# Changing a minibinder against bis(5'-nucleosyl)-tetraphosphatase

The target was bis(5'-nucleosyl)-tetraphosphatase (symmetrical), from Eubacteriales.

Target sequence: MNVKEARELAQKSMSKNRFQHTLGVVEMARKLAGLNAIELEKTLLAAYLHDLAKEVPLERQVELAREWGLLKYPEDETAPYVLHGPLAAYWLEKEKGLSPEIGAAIAHHTLGVPGMSRLEMLIYSADLVEPNRDFPEVDKLREALYDDLEKGTLACMEHTLNYLKQTKQIIHPLTLITYEDLKRRI

Starting binder: MKLSEEELEKAGAAYSRYLFSEAEAAKGLAPSDEEMKEAEEMAEIYKKYLDENDDDEDDYDNYFYRRR

The two are predicted to dock like this:
């Protein structure tokens, strides 16, 4: 699958507003890839495809994740809005021959994973800070990412964890494990 | 567009089936041409529903995996 095919697939698979978000992620990811000498084609493929399964109804996402052996934590079912990355990555790797490196960046873009690659950090962070985001802290997070991808990604994860606590949402154990792993490495 | 809860569930299931139909074909569970045409029609209804019910604040919240 080339970048043009990935863009077309993403556009047909989501609402207009979600596709605008996807375009924003692509633009932020392009910038971060340039700043960090990360291969552009892999970056654009992951960015275009990261939300491919997002509009699938949540109950159906759980059913597919169970069928495909992707449920790893109880929170995958009680907070099913974390499943769209793993679902898209599984399908893209199996049915479109997407490389495991690109698939990993898609699979882990919501929760993180211990030992995140630079591509995984890039996509995780670009999703949070793409140009259409307007939450109060977003410019500070962008500046941190432009300065240092790893430290900026840690700041992004810390922001997400604080938001989840403030809004009394489930904190998935994988996000906590990833945050502690990244914090230790920096 | 307004859809009943039952209509929305049916349209969403059809959308999922249409999107991932190649995986089902690989398992020997491929739907008939008629079933695929019906799924495509329902998927178009679902996408239209999504476009008409889009919200920028929902996009903001979604990437924090905090949907209710």
């Amino acid at each position: 699958m080339n970048v043009k095919e990935a863009r077309e697939l993403a556009q047909k698979s989501m609402s207009k507003n979600r596709f605008q978000h996807t375009l924003g992620v692509v633009e932020m990811a392009r910038k971060l890839a340039g700043l960090n000498a990360i291969e552009l084609e892999k970056t654009l493929l992951a960015a275009y495809l990261h939300d491919l399964a997002k509009e699938v109804p949540l109950e159906r996402q759980v059913e597919l994740a169970r069928e495909w052996g992707l449920l790893k934590y109880p929170e995958d079912e009680t907070a099913p809005y974390v499943l769209h990355g793993p679902l898209a990555a599984y399908w893209l790797e199996k049915e479109k021959g997407l490389s495991p490196e690109i698939g990993a960046a898609i699979a882990h873009h919501t929760l993180g994973v211990p030992g995140m690659s630079r591509l995984e950090m890039l996509i995780y962070s670009a999703d949070l800070v793409e140009p259409n985001r307007d939450f109060p802290e977003v410019d500070k997070l962008r500046e941190a990412l432009y300065d240092d991808l790893e430290k900026g990604t840690l700041a992004c994860m810390e922001h997400t964890l604080n938001y989840l606590k403030q809004t009394k949402q489930i904190i998935h154990p994988l996000t906590l494990i990833t945050y502690e792993d990244l914090k230790r490495r920096i | 567009m307004k859809l009943s809860e039952e209509e929305l569930e049916k349209a969403g299931a059809a959308y999922s089936r249409y999107l991932f139909s190649e995986a089902e074909a690989a398992k020997g569970l491929a739907p008939s041409d008629e079933e695929m045409k019906e799924a495509e029609e329902m998927a178009e209804i679902y996408k239209k529903y999504l476009d008409e019910n889009d919200d920028d604040e929902d996009d903001y919240d979604n990437y924090f995996y905090r949907r209710r």

Every structure and binding outcome here was computed by a model, not measured.

1. The first candidate gave the binder glutamate in place of Lys47 in helix 3, with lysine in place of Tyr65 and histidine in place of Arg66 in the tail. The model could not place the starting binder reliably, so these residues had no known contacts. The changes were predicted to be deleterious and were dropped. Placement stayed uncertain, leaving no structural explanation.

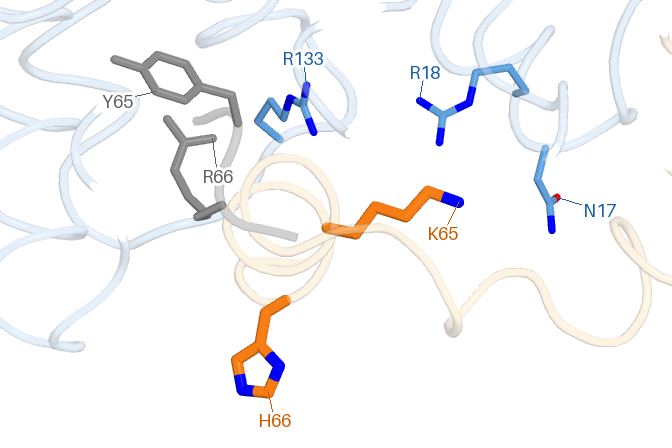
Lysine in place of Tyr65 and histidine in place of Arg66 near target Asn17, Arg18 and Arg133, with the old binder overlaid on the new pose, old side chains gray, new ones orange and target residues blue. Only one of the repeated predictions is pictured each time, with dashes for its possible hydrogen bonds; only those that persist from model to model count as bonds in the text.

2. Next came leucine in place of both Tyr15 and Phe20, and tyrosine in place of Glu22, spanning helices 1 and 2, where contacts were likewise unknown. By the model, this candidate was less likely to bind. It also lacked a dependable placement, and the starting design stood.

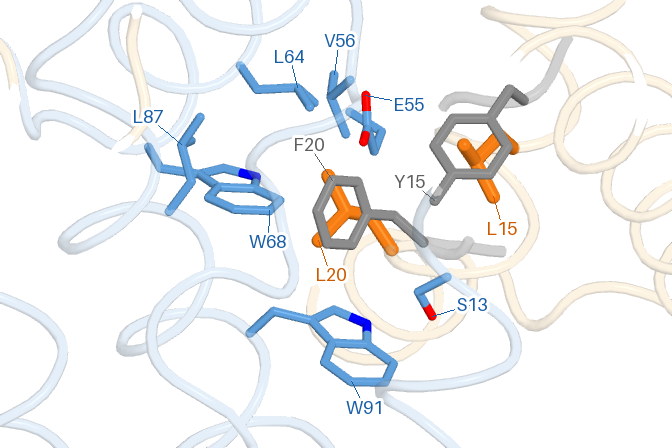
Leucine in place of Tyr15 and Phe20, near target Glu55, Leu64, Trp68 and Trp91.

3. Three loop residues without known partners changed together: valine in place of Phe20, glycine in place of Asp56 and aspartate in place of Asn62. Weaker binding was predicted, with no reliable interface to show why, and none was kept.

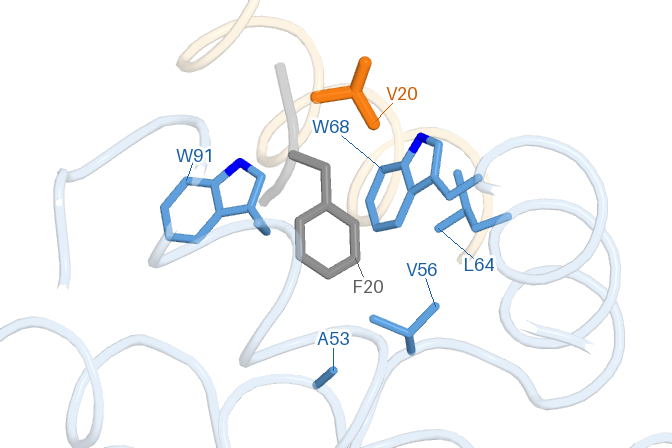
Valine in place of Phe20, near target Leu64, Trp68 and Trp91.

4. Leucine in place of Tyr15, a helix 1 residue with no established contacts, was then tried alone. This candidate was far more likely to bind, by the model, and became the best design so far. The binder now had a definite placement, with Leu15 against target Glu55. A compact aliphatic side chain may fit there better than a ring, and the second candidate's other changes had presumably masked the benefit.

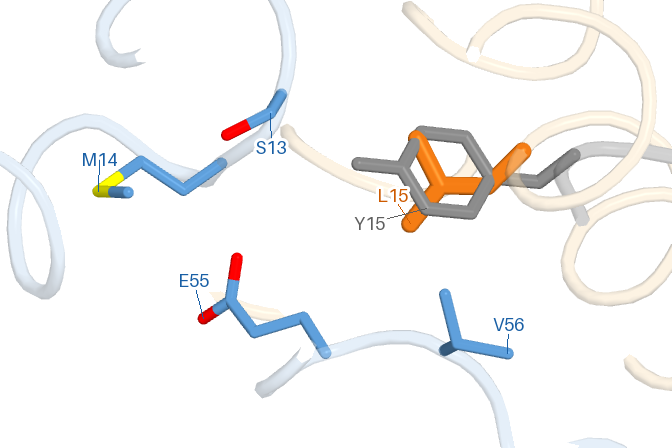
Leucine in place of Tyr15, near target Ser13, Glu55 and Val56.

5. The Leu15 design received phenylalanine in place of Tyr18 and leucine in place of both Phe20 and Glu22. Tyr18 had touched target Lys12, Phe20 had nestled among target Leu64, Trp68 and Trp91, and Glu22 had formed a salt bridge with target Lys96 near Glu95. The set was predicted to be very harmful and was discarded. The placement became uncertain again, perhaps because leucine filled the hydrophobic patch less well than Phe20, though any of the changes could have contributed.

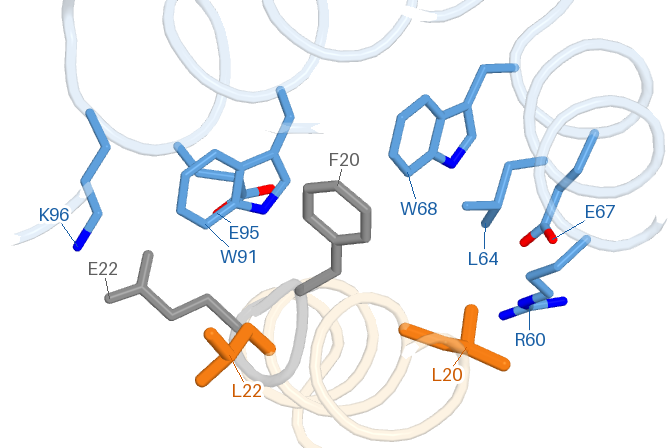
Leucine in place of Phe20 and Glu22, overlaid on the earlier pose near target Trp68, Trp91 and Lys96.

6. This candidate had tryptophan in place of Leu15, arginine in place of Leu19 and leucine in place of Phe20. The old residues had met target Glu55, Ser13 and the hydrophobic patch, respectively. Much weaker binding was predicted, so the Leu15 design stayed. No contacts could be trusted; added bulk, added charge or the lost ring may have disturbed this face.

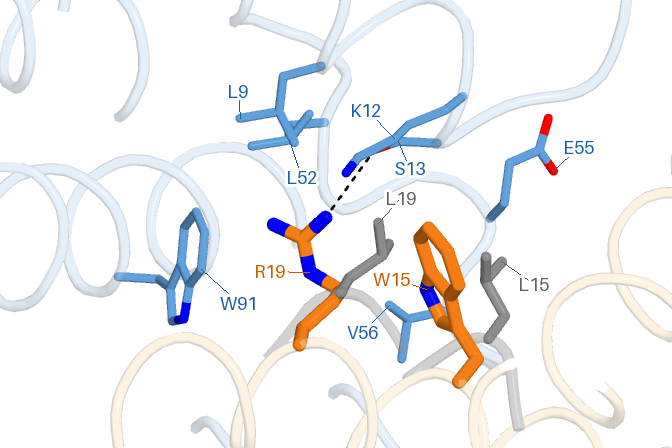
Tryptophan in place of Leu15 and arginine in place of Leu19, near target Ser13, Leu52 and Glu55.

7. Lysine went in place of binder Asp51, which had hydrogen-bonded from helix 3 to target Ser15, Asn17 and the backbone of Lys16 and Asn17. Predicted to be strongly deleterious, the change was rejected. The binder lost its defined position, probably because a long, positive side chain could not accept those hydrogen bonds.

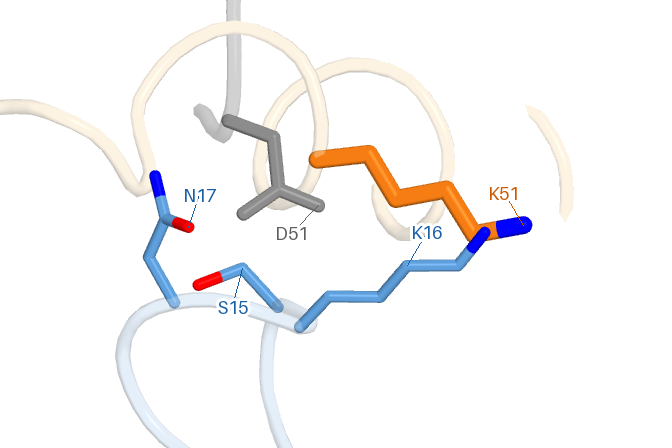
Lysine in place of Asp51, overlaid on the earlier pose beside target Ser15, Lys16 and Asn17.

8. Valine in place of Leu19 came with glutamate in place of Asp61 and alanine in place of Arg66. Leu19 had touched target Ser13, Asp61 had paired with target Arg18 and Lys54 amid nearby acidic residues, and the Arg66 backbone had hydrogen-bonded to target Tyr163. The combination was predicted to be neutral and was not kept. The binder shifted, and both changed tail positions disengaged, while Val19 met target Ser13 and Leu52 and Phe20 reached target Ala53. Gains may have offset losses.

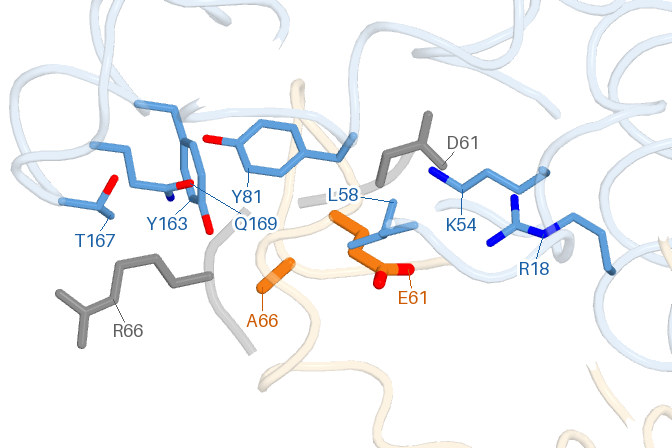
Glutamate in place of Asp61 and alanine in place of Arg66, near target Arg18, Lys54 and Tyr163.

9. Helix 3 took leucine in place of Ala39 and glutamate in place of Lys48, and the tail took proline in place of Asp59. Only Asp59 had made a steady contact, a hydrogen bond from its backbone to target Arg133. The candidate was predicted to bind more tightly and became the best design so far. In a shifted pose, Pro59 lay against target Tyr81 and Gln169, and binder Asp58 paired with target Lys54. Proline may have stiffened the tail usefully, but Leu39 and Glu48, although off the interface, could also have helped.

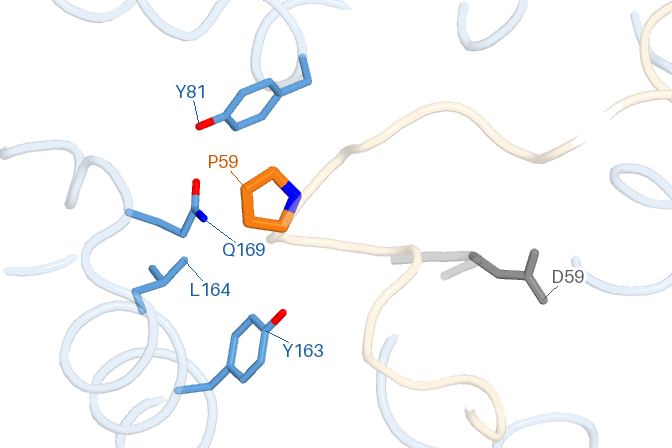
Proline in place of Asp59 near target Tyr81 and Gln169, with the old binder overlaid on the new pose.

10. Leucine in place of both Ala11 and Glu22 accompanied aspartate in place of Pro59. Ala11 had no regular partner, Glu22 had paired with target Lys96, and Pro59 had touched target Tyr81 and Gln169. The model rated binding less likely, and the changes were dropped. Leu22 met target Glu95, Asp59 only grazed target Arg18, and the Asp58 salt bridge vanished as the binder moved. This fitted a role for proline without isolating it.

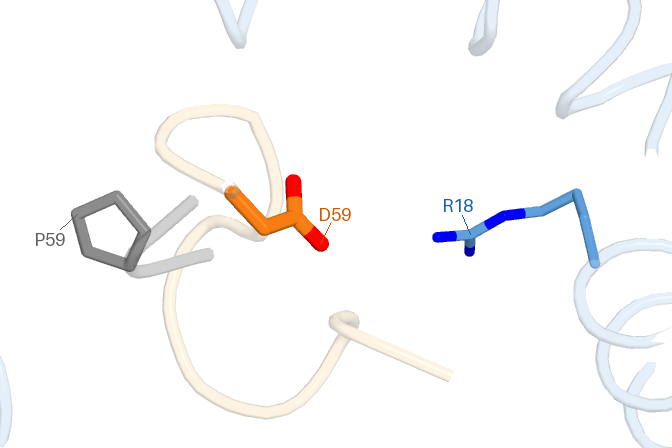
Aspartate in place of Pro59 near target Arg18, with the old binder overlaid on the new pose.

11. Phenylalanine went in place of Tyr63, a tail residue resting on target Tyr163. The change was predicted to be harmless but brought no gain and was left out. Phe63 additionally reached target Leu128, Phe135 and His159, while binder Phe64 and Tyr65 lost contacts, suggesting an even trade.

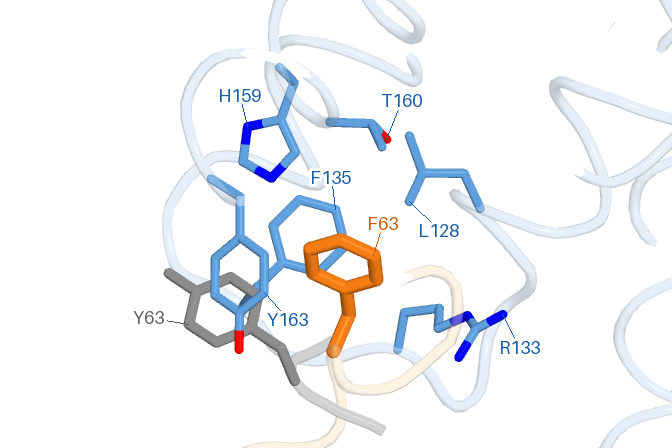
Phenylalanine in place of Tyr63, near target Leu128, Phe135, His159 and Tyr163.

12. This candidate carried aspartate in place of Ala13, methionine in place of Leu15 and tryptophan in place of Phe20. These had touched target Arg60, Glu55 and the hydrophobic patch, respectively. It was predicted to bind more weakly and was set aside. Asp13 made no lasting contact, Met15 moved to target Ser13, and Trp20 kept the patch while adding target Val56. Lost helix 1 contacts or an oversized ring could each have been responsible.

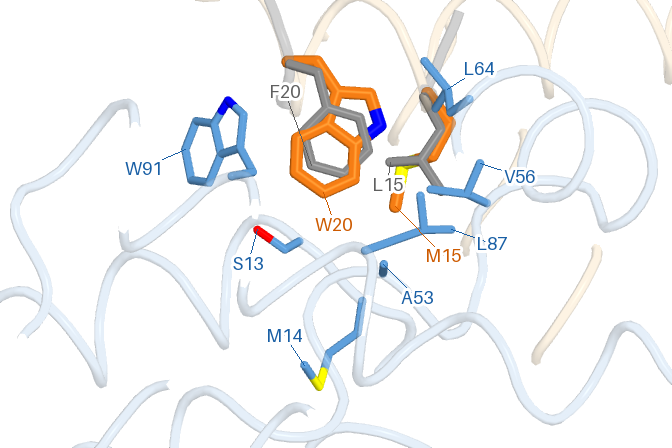
Methionine in place of Leu15 and tryptophan in place of Phe20, near target Ser13, Val56, Leu64 and Trp91.

13. Phenylalanine was tried in place of Leu50, which had leaned from helix 3 onto target Glu55. By the model, binding became far less likely, so leucine stayed. The ring still touched Glu55, and the contacts did not explain the drop.

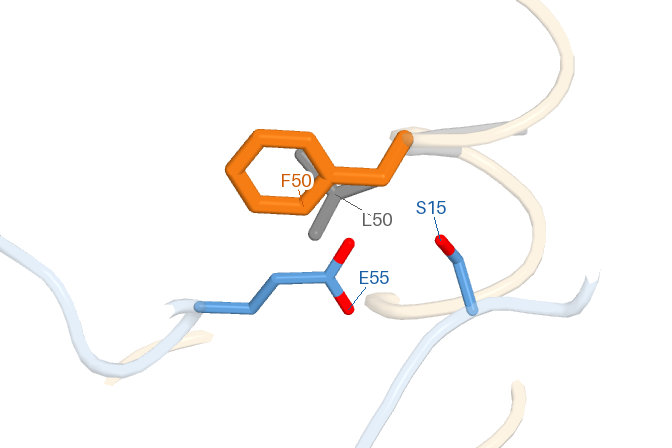
Phenylalanine in place of Leu50, near target Ser15 and Glu55.

14. Asparagine went in place of binder Asp51, the hydrogen-bonding partner of target Ser15 through Asn17. The predicted effect was neutral, and aspartate was retained. Asn51 concentrated its bonds on target Asn17. Together with the lysine result, this suggested that a short hydrogen-bonding group mattered more than negative charge.

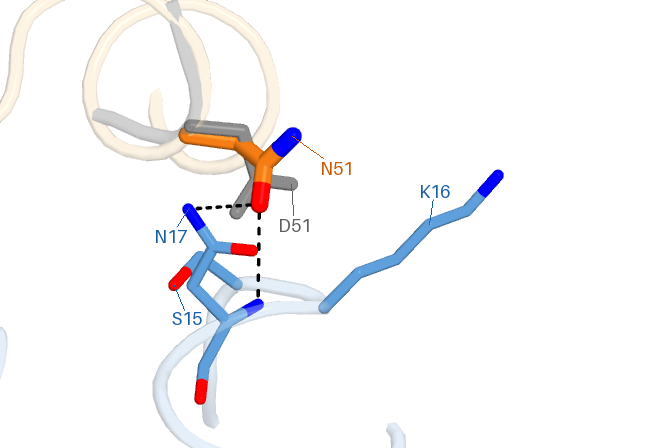
Asparagine in place of Asp51, near target Ser15, Lys16 and Asn17.

15. Proline went in place of Ser21, which began helix 2 and had no steady target contact. This was predicted to be beneficial, giving a new best design so far. Pro21 also stayed off the target, but neighboring Glu22 exchanged its salt bridge with target Lys96 for a hydrogen bond and packing with Trp91. Proline often suits the start of a helix and may have steadied the turn beside Phe20.

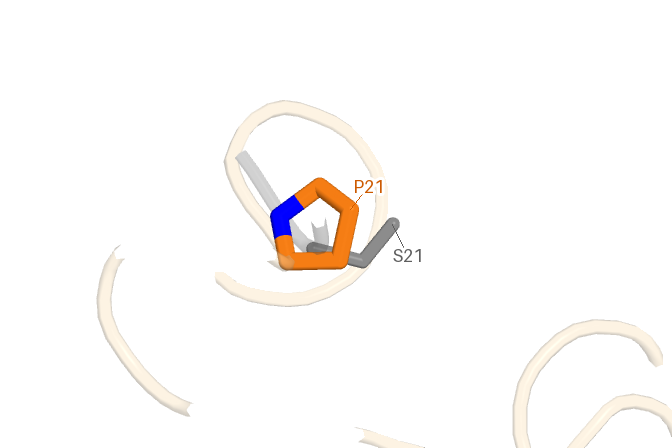
Proline in place of Ser21, with no target residue near enough to draw.

16. Leucine was put in place of Gly12, which had just brushed target Pro57 from helix 1. The candidate was predicted to bind much more weakly, and glycine was kept. Leu12 pressed against Pro57, and other contacts appeared nearby, so lost contacts were no explanation. The spot may leave little room for a side chain.

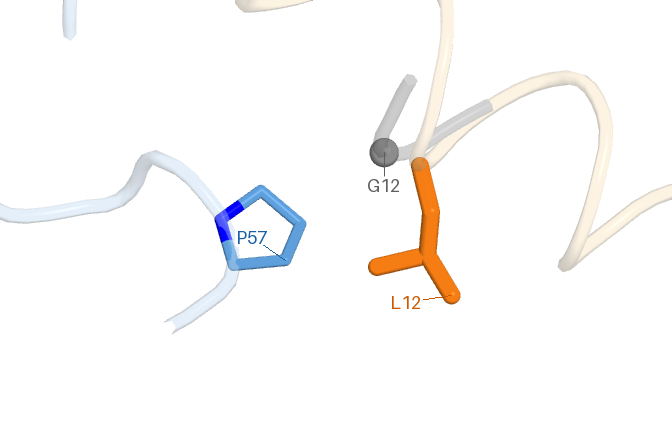
Leucine in place of Gly12, beside target Pro57.

17. Histidine in place of Tyr18 was combined with glutamate in place of Lys27 and arginine in place of Pro59. Tyr18 had rested on target Lys12, Lys27 had paired with target Glu67, and Pro59 had touched target Tyr81, Leu164 and Gln169. The set was predicted to be harmful and was not adopted. His18 scarcely reached Lys12, Glu27 lost the salt bridge, and Arg59 kept only Leu164. Any of these losses might have mattered.

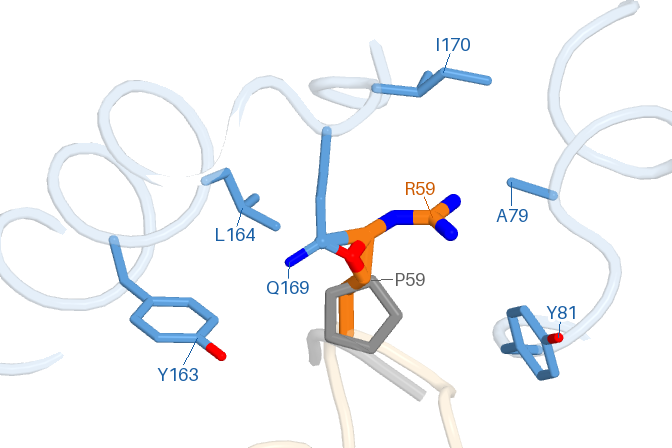
Arginine in place of Pro59, near target Tyr81, Leu164 and Gln169.

The best design overall was candidate 15, carrying Leu15, Pro21, Leu39, Glu48 and Pro59. By the model, it was far more likely to bind than the start and had a well-defined interface.

Final binder: MKLSEEELEKAGAALSRYLFPEAEAAKGLAPSDEEMKELEEMAEIYKEYLDENDDDEDPYDNYFYRRR

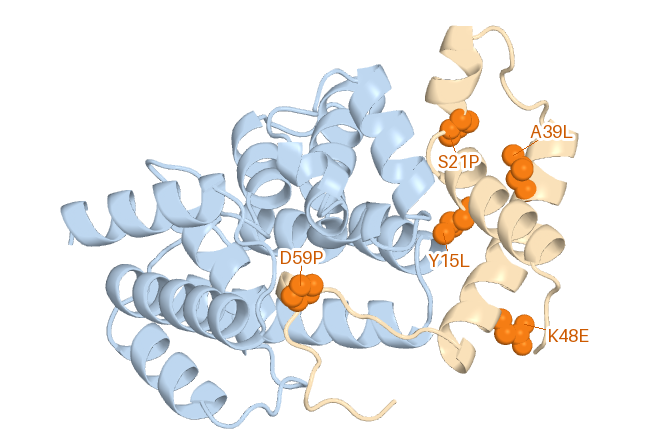
The final complex, with the target pale blue, the binder pale orange and changed side chains as orange spheres.

The predictions favored leucine at binder positions 15 and 50 against target Glu55, and a short hydrogen-bonding residue at 51 beside target Asn17. They also appeared to favor phenylalanine at 20 among target Ala53, Leu64, Trp68 and Trp91, although it was never changed alone. Proline was favored at 21, and probably at 59 against target Tyr81. In the modelled tail, Tyr60 lay among target Tyr81, Val82, Leu111 and Leu164, while Asp56, Asp58 and Asp61 met the target's positive Arg18, Lys54 and Arg133, though none of these binder residues was tested singly. The predictions argued against aromatic rings at 15, phenylalanine at 50, lysine at 51 and a bulky side chain such as leucine in place of Gly12.